Case study of a minibinder for a Lotharella EF-hand protein

The target is an EF-hand domain-containing protein from Lotharella, or possibly one domain of it.

Target sequence: MEIKKAFDLFDTSGEGVMQLKELNVALRALGLELKKNELKTVITEADKDGSGTIDFVEFLAVVKKSMGHKMSKDDVTKTFDMFDTDDSGAITLDNLVELSEQLGEDMTREELAEMLSMLQGSKNSKGKGKGASREEFLAFMKQTGIF

Starting binder sequence: PNATFRRHLGVAEDYQLAVRALTAFVESIPGRLRRASRNAAWELYWEALVVLLATRNVVAESRGLDVDPELVREVERVARDVMRQARDLIRRNA

The two are predicted to dock like this:
């Protein structure tokens, strides 16, 4: 469903506005959901003039903010290349050691090995692979809900 | 659904919007840490680290022109704080 079409369903007057009380229903129609306190904040920010309505620009801003609890898959995918500095096709323990030093993180090699094992599941961490593949990285990150 | 929505918004998100999305995501993480198991703490560490790197990549791609530097600094500050808290929890449960 397009965002404009969702808005138009609630713009019953045709004046380019919808009622704020219908905002949560409109977001659900787009497959989006805000937590109660987030919705309250959004309503307060959108209804500065106290009219109880929002226009399409304001609605679009709310939709974009609702999506901001997840990163795009593309943005997450691009970070794989920032870990895989030697372009081996995998995130290796040496990659994590190097990154940890660059960031000034206080992590031991044993901790970084455990960190890496999270991407590979128990099988690969026990079997000493070449590191975590791009697909293993993306599967793990998807499981966290980041995208 | 979200991928379809992004396409209808003109496909390319500007860099400022990308950073706002990262900010909102990172600011949701501290509540999750308070209830985190060791494995959940590792998941949060990974998420915060990925957010940190993604923010740097967005800034590099924008050449800094369309991104509010105060917002970038805040995203990085919160991400590093989440990483520190997750690391501390992991070590307490070691």
């Amino acid at each position: 469903m397009e965002i404009k079409k969702a808005f138009d369903l609630f713009d019953t007057s045709g004046e380019g506005v919808m009622q704020l009380k219908e905002l949560n229903v409109a977001l659900r129609a787009l497959g989006l959901e805000l937590k109660k306190n987030e919705l309250k904040t959004v309503i307060t920010e959108a209804d500065k003039d106290g009219s109880g309505t929002i226009d399409f620009v304001e609605f679009l801003a709310v939709v974009k903010k609702s999506m901001g609890h997840k990163m795009s898959k593309d943005d997450v995918t691009k970070t794989f290349d920032m870990f895989d500095t030697d372009d081996s096709g995998a995130i290796t323990l040496d990659n994590l050691v190097e990154l940890s030093e660059q960031l000034g993180e206080d992590m031991t090699r044993e901790e970084l090995a455990e960190m890496l094992s999270m991407l590979q599941g128990s099988k690969n961490s026990k079997g000493k692979g070449k590191g975590a593949s791009r697909e293993e990285f993306l599967a793990f990150m998807k499981q966290t809900g980041i995208f | 659904p979200n991928a379809t929505f992004r396409r209808h918004l003109g496909v390319a998100e500007d860099y400022q919007l990308a950073v706002r999305a990262l900010t909102a995501f990172v600011e949701s993480i501290p509540g999750r840490l308070r209830r985190a198991s060791r494995n959940a703490a590792w998941e949060l560490y990974w998420e915060a680290l990925v957010v940190l790197l993604a923010t740097r990549n967005v800034v590099a791609e924008s050449r800094g022109l369309d991104v509010d530097p105060e917002l970038v600094r805040e995203v990085e500050r919160v991400a590093r704080d989440v990483m520190r808290q997750a690391r501390d929890l992991i070590r307490r449960n070691a």

All structures and binding effects reported here come from prediction rather than measurement.

Step 1. The binder changes Leu17 to Arg, Ile29 to Tyr and Asn39 to Arg. Next to the incumbent, here the starting design, the variant is predicted to bind about equally well. The pose shifts. Arg17 only grazes target Lys70, and position 29 still has no lasting contact. Asn39 packs against target Met118, whereas the longer Arg39 merely brushes Met118, Phe140 and Gln143. None of the changes is kept.

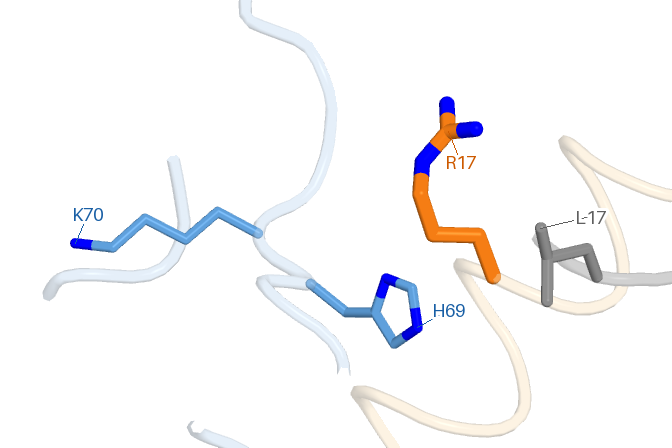
Leu17 to Arg near target His69 and Lys70, with the old binder overlaid on the new pose, the old side chain gray, the new orange and target residues blue. The close-ups each come from a single predicted structure, whose polar contacts are dashed; the text counts only contacts that most of the models share.

Step 2. For the variant with binder Arg56 changed to Gln, predicted affinity stays level with the incumbent. Both side chains skim target Met82 and Leu103 from the second helix. These nonpolar neighbours offer no partner for a charge, which may be why removing it matters little. Arg56 stays.

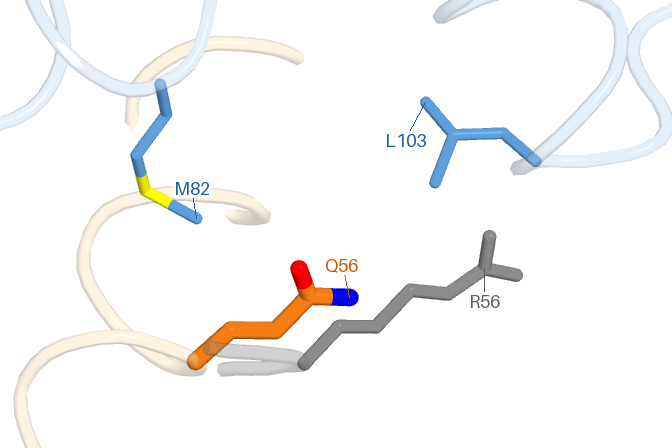
Arg56 to Gln, with target Met82 and Leu103.

Step 3. Per the model, changing binder Leu17 to Ala probably leaves recognition of the target intact. Neither residue makes a sustained contact from this first-helix position, so in this pose trimming the side chain appears to sacrifice little. Leu17 is retained.

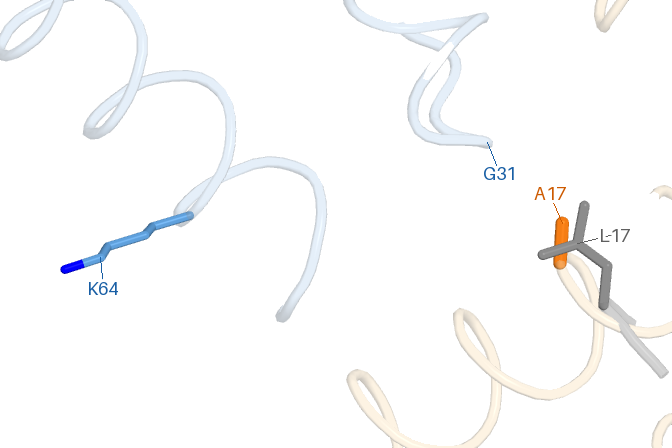
Leu17 to Ala, with target Gly31 and Lys64.

Step 4. Judged against the incumbent, binder Asn2 to Leu confers no clear change in predicted binding. Asn2, at the start of the first helix, has no regular partner. Leu2 packs against target Ser72, and binder Arg6 gains a salt bridge to target Asp75. These additions bring no evident benefit, and Asn2 stays.

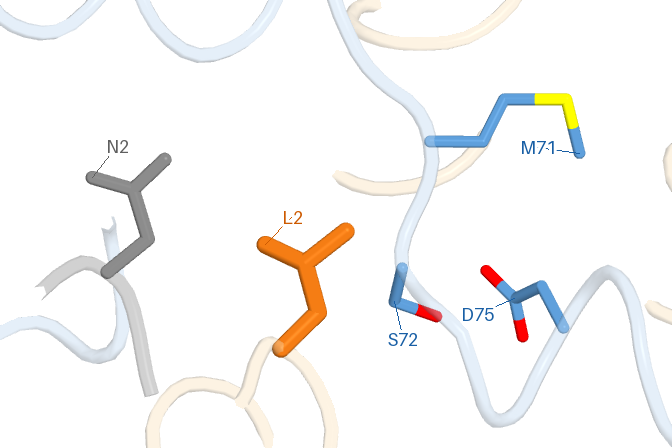
Asn2 to Leu in overlaid poses, with target Met71, Ser72 and Asp75.

Step 5. The binder changes Phe25 to Leu, Arg38 to Lys and Arg91 to Glu. Versus the incumbent, the variant is expected to bind about as well. Phe25 hardly reaches target His69, while Leu25 packs against His69, Met71 and Ile146. Lys38 preserves the salt bridge to target Glu114. Glu91 gives up Arg91's bonds to target Asp106 and Glu111 and sets a like charge beside Glu111, although binder Arg87 now bonds to both. Binder Trp42, Tyr45 and Val50 each lose a contact. Gains and losses may cancel, and the set is dropped.

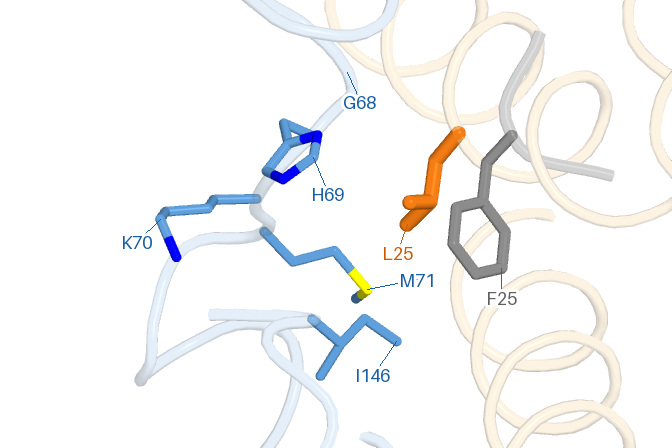
Phe25 to Leu, with target His69, Met71 and Ile146 among its neighbours.

Step 6. With binder Asn2 changed to Thr, the model has the variant binding about as well as the incumbent. Like Asn, the small polar Thr finds no lasting partner. Further along the helix, binder Ala21 gains packing against target Met67 without apparent advantage. The incumbent stands.

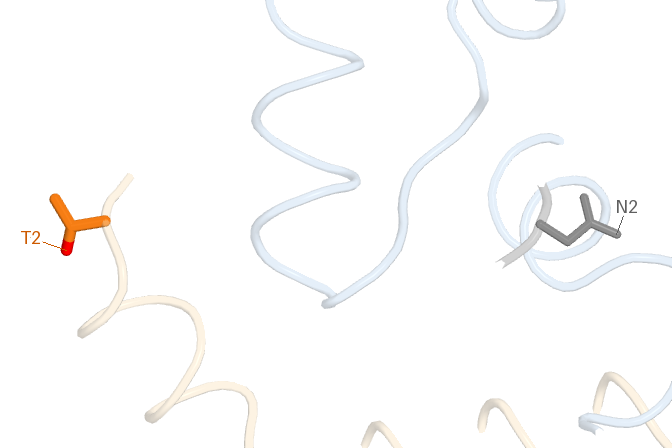
Asn2 to Thr in overlaid poses, with no target residue near enough to draw.

Step 7. The binder changes Ala24 to Leu, Glu43 to Gln and Glu61 to Asp. Computed affinity stays level. Leu24, like Ala24, only grazes target His69. Gln43 keeps the packing against target Phe140 and Thr144, which seems not to need a charge. The shorter Asp61 loses the salt bridge to target Lys78, while binder Ala21 again meets target Met67. Nothing is carried forward.

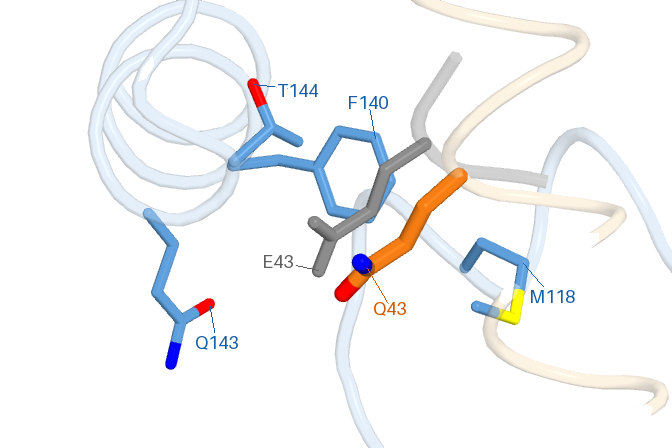
Glu43 to Gln, with target Met118, Phe140, Gln143 and Thr144.

Step 8. Per the model, binder Asn2 to His probably leaves recognition unaltered. The imidazole ring forms no persistent contact. With Leu, Thr and His all performing like Asn, this position appears to have little say in binding. Asn2 remains.

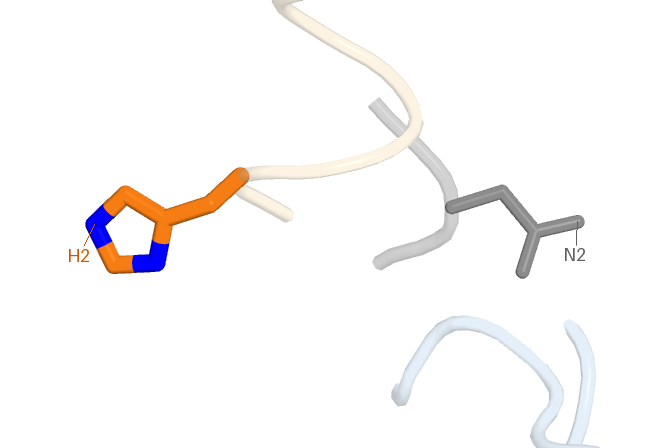
Asn2 to His in overlaid poses, with no target residue within drawing range.

Step 9. Judged against the incumbent, binder Phe25 to Arg confers improved predicted binding. Where Phe only brushes target His69, Arg packs against His69 and Ile146 and hydrogen-bonds to the backbone of target Thr144 and Gly145. Binder Glu47 also gains a hydrogen bond to Thr144. Against this, binder Glu43, Tyr45 and Val50 each lose a contact, and binder Arg20 approaches the like-charged target Lys64.

Leu25 offered similar packing in step 5 without a gain, though alongside other changes. The guanidinium group's ability to bond to the target's C-terminal backbone is therefore a plausible source of the benefit. This variant becomes the incumbent.

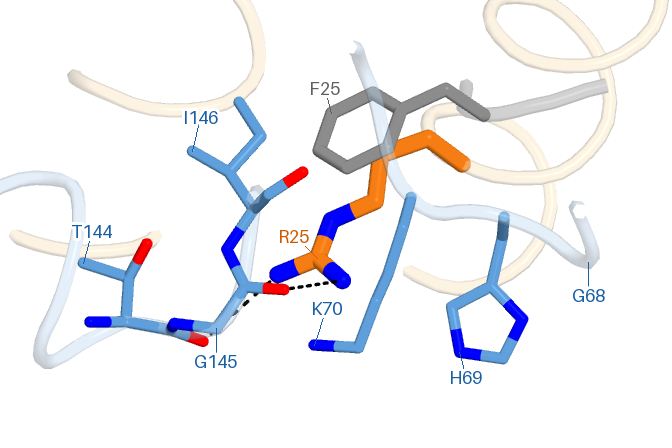
Phe25 to Arg, with target His69, Thr144, Gly145 and Ile146 among its neighbours.

Step 10. The binder changes His8 to Phe, Ser37 to Ala and Arg87 to Lys. Versus the incumbent, the variant is predicted to bind better. His8 has no settled partner, but Phe8 packs against target Met71 and Asp75. Ala37 lightly touches target Val57, where Ser had no regular contact. Lys87 keeps Arg87's packing against target Met107 and adds salt bridges to Glu105 and Asp106.

The pose also shifts. Binder Arg7 bonds to the backbone of target Lys70 and pairs with Asp75, and binder Val11 meets target His69. Binder Leu17 and Arg20 leave target Lys64, and binder Leu22 leaves target Met71. Better seating of the first helix and charge pairing by the third may both contribute, but no single change can be credited. All three enter the new incumbent.

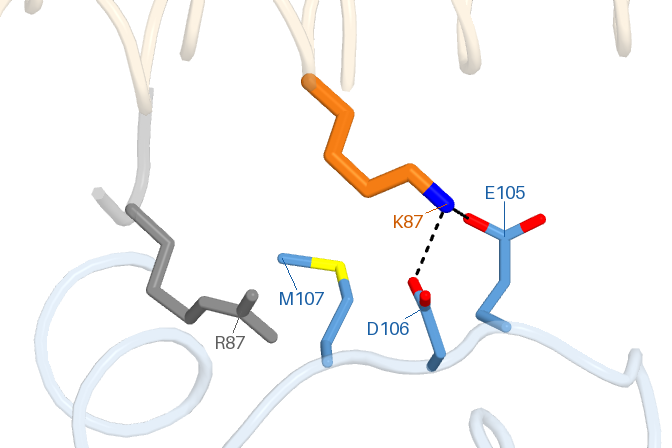
Arg87 to Lys in overlaid poses, with target Glu105, Asp106 and Met107.

Step 11. Next to the incumbent, the variant with binder Trp46 changed to Met is predicted to bind about equally well. From the second helix, Trp46 fills a pocket of target Phe83, Met115, Leu119, Phe137 and Phe140 and hydrogen-bonds to the Met115 backbone. Met46 loses that bond, Phe83 and Phe137, and binder Leu49 loses target Leu99. A flexible hydrophobic side chain may fill enough of the pocket. Trp46 is kept.

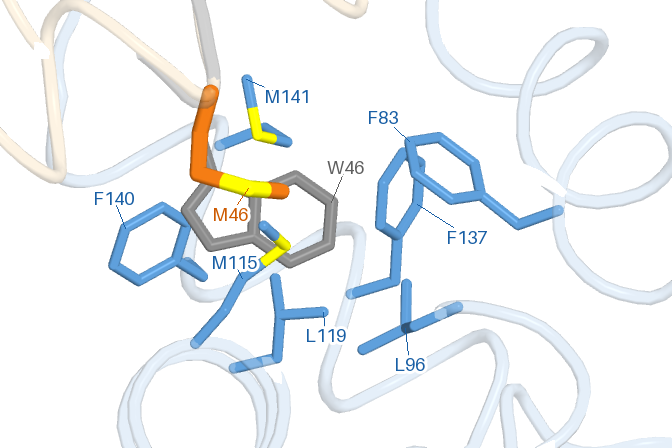
Trp46 to Met, with target Phe83, Met115, Leu119, Phe137 and Phe140 among its neighbours.

Step 12. For binder Leu53 to Asp, modelled affinity stays level. Leu53 packs against target Thr79, Met82, Phe83 and Leu99, and Asp retains all but Leu99. Binder Trp46 and Val50 gain packing, while binder Leu52 and Met83 lose some. Placing a carboxylate in such nonpolar surroundings is normally costly, and the contacts do not explain the tolerance. Leu53 stays.

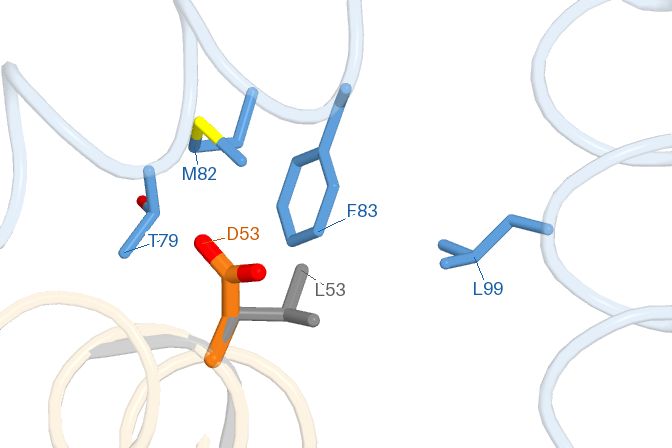
Leu53 to Asp, with target Thr79, Met82, Phe83 and Leu99.

Step 13. Per the model, binder Tyr45 to His probably preserves recognition. Both rings hydrogen-bond to target Glu105 and pack against Met107 and Met115, so a polar aromatic residue seems sufficient. His45 also packs against Glu105, while binder Met83 and Lys87 lose their contacts with it and binder Leu22 gains target Phe56. Tyr45 is retained.

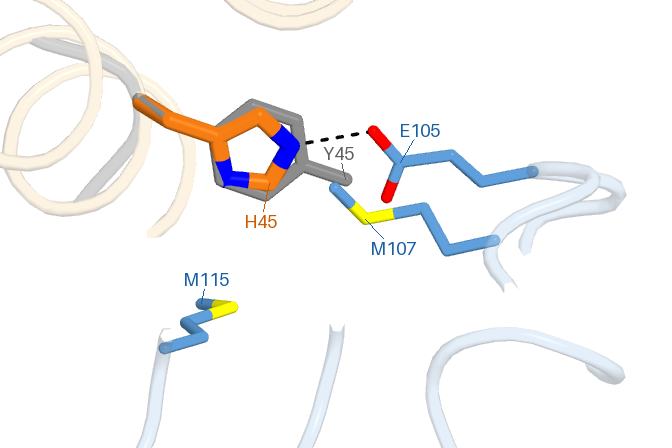
Tyr45 to His, with target Glu105, Met107 and Met115.

Step 14. The binder changes Tyr15 to Leu, Asn57 to Gln and Val58 to Thr. Judged against the incumbent, the set confers no appreciable change in computed binding. Leu15 keeps target Lys64 but loses Ile146. Binder Val11 picks up Ile146, perhaps compensating, and binder Val50 trades it for Met71. Gln57 packs against target Met82 as Asn does, and position 58 remains unengaged. The set is not adopted.

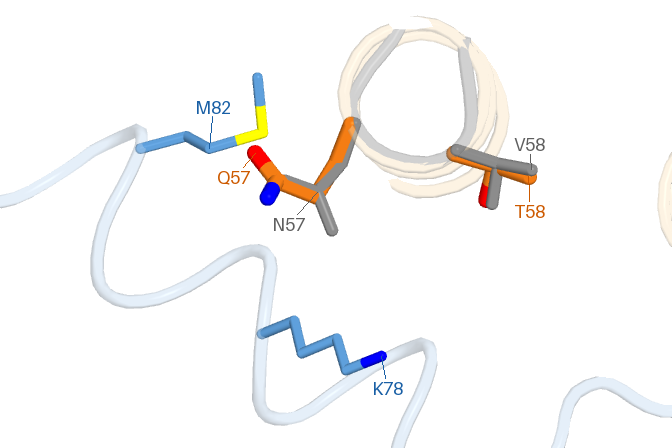
Asn57 to Gln and Val58 to Thr, with target Lys78 and Met82.

Step 15. Versus the incumbent, binder Lys87 to His is expected to bind equally well. His keeps the packing against target Met107 but exchanges the salt bridges to Glu105 and Asp106 for packing and a hydrogen bond with Glu111. Binder Val50 loses target Thr79. This acidic patch seems to accept more than one polar arrangement. Lys87 stays.

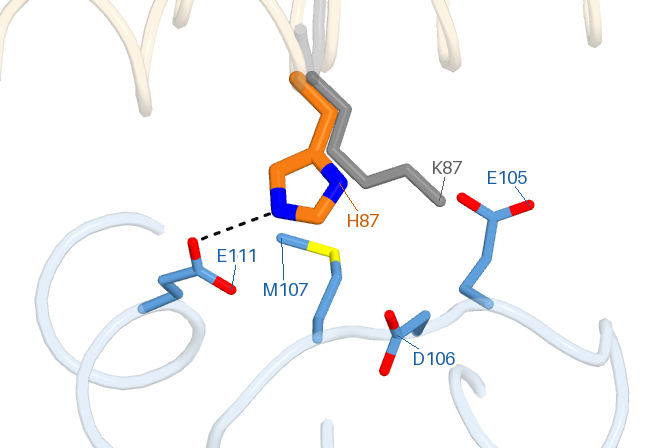
Lys87 to His, with target Glu105, Asp106, Met107 and Glu111.

Step 16. With binder Arg25 changed back to Phe, the variant is predicted to bind about as well as the incumbent. In the pose adopted at step 10, Arg25 packs against target Lys4, Phe7 and Phe56 and forms salt bridges to Asp8 and Asp11. Phe keeps only Lys4 and Phe56. The advantage of Arg in step 9 thus seems to depend on the earlier pose or sequence. Arg25 is kept.

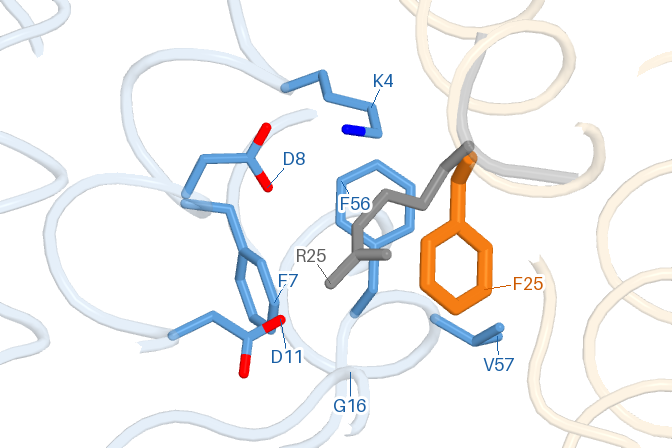
Arg25 to Phe, with target Lys4, Phe7, Asp8, Asp11 and Phe56 among its neighbours.

The best design overall is the step 10 incumbent, carrying His8 to Phe, Phe25 to Arg, Ser37 to Ala and Arg87 to Lys. It is predicted to bind far better than the starting design, with a confidently modelled interface.

Final binder sequence: PNATFRRFLGVAEDYQLAVRALTARVESIPGRLRRAARNAAWELYWEALVVLLATRNVVAESRGLDVDPELVREVERVARDVMRQAKDLIRRNA

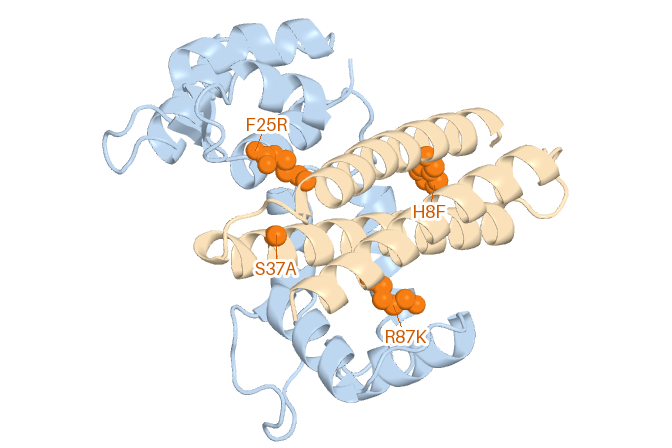
The final complex, with the target pale blue, the binder pale orange and side chains that differ from the start as orange spheres.

The predictions favor a binder whose second helix lays Trp42, Trp46, Leu49, Val50, Leu52 and Leu53 against the target's methionine- and phenylalanine-rich surface, with a polar ring at binder position 45 reaching target Glu105. Around this core, they favor basic or hydrogen-bonding side chains at binder positions 38, 87 and 91, facing target Glu105, Asp106, Glu111 and Glu114.

Both predicted gains involve the first helix. The favored arrangement has binder Phe8 against target Met71, binder Arg7 paired with target Asp75, and Arg at binder position 25, although Phe serves about equally there in the final pose.

No change tried is predicted to weaken binding clearly, so what to avoid is partly a matter of chemistry. An acid at binder position 53 or 91 is tolerated but suits its surroundings poorly, and a smaller residue at 46 gives up contacts for no gain. The predictions give little reason to spend effort on binder positions 2, 17 and 56, or to assume that an added contact means tighter binding.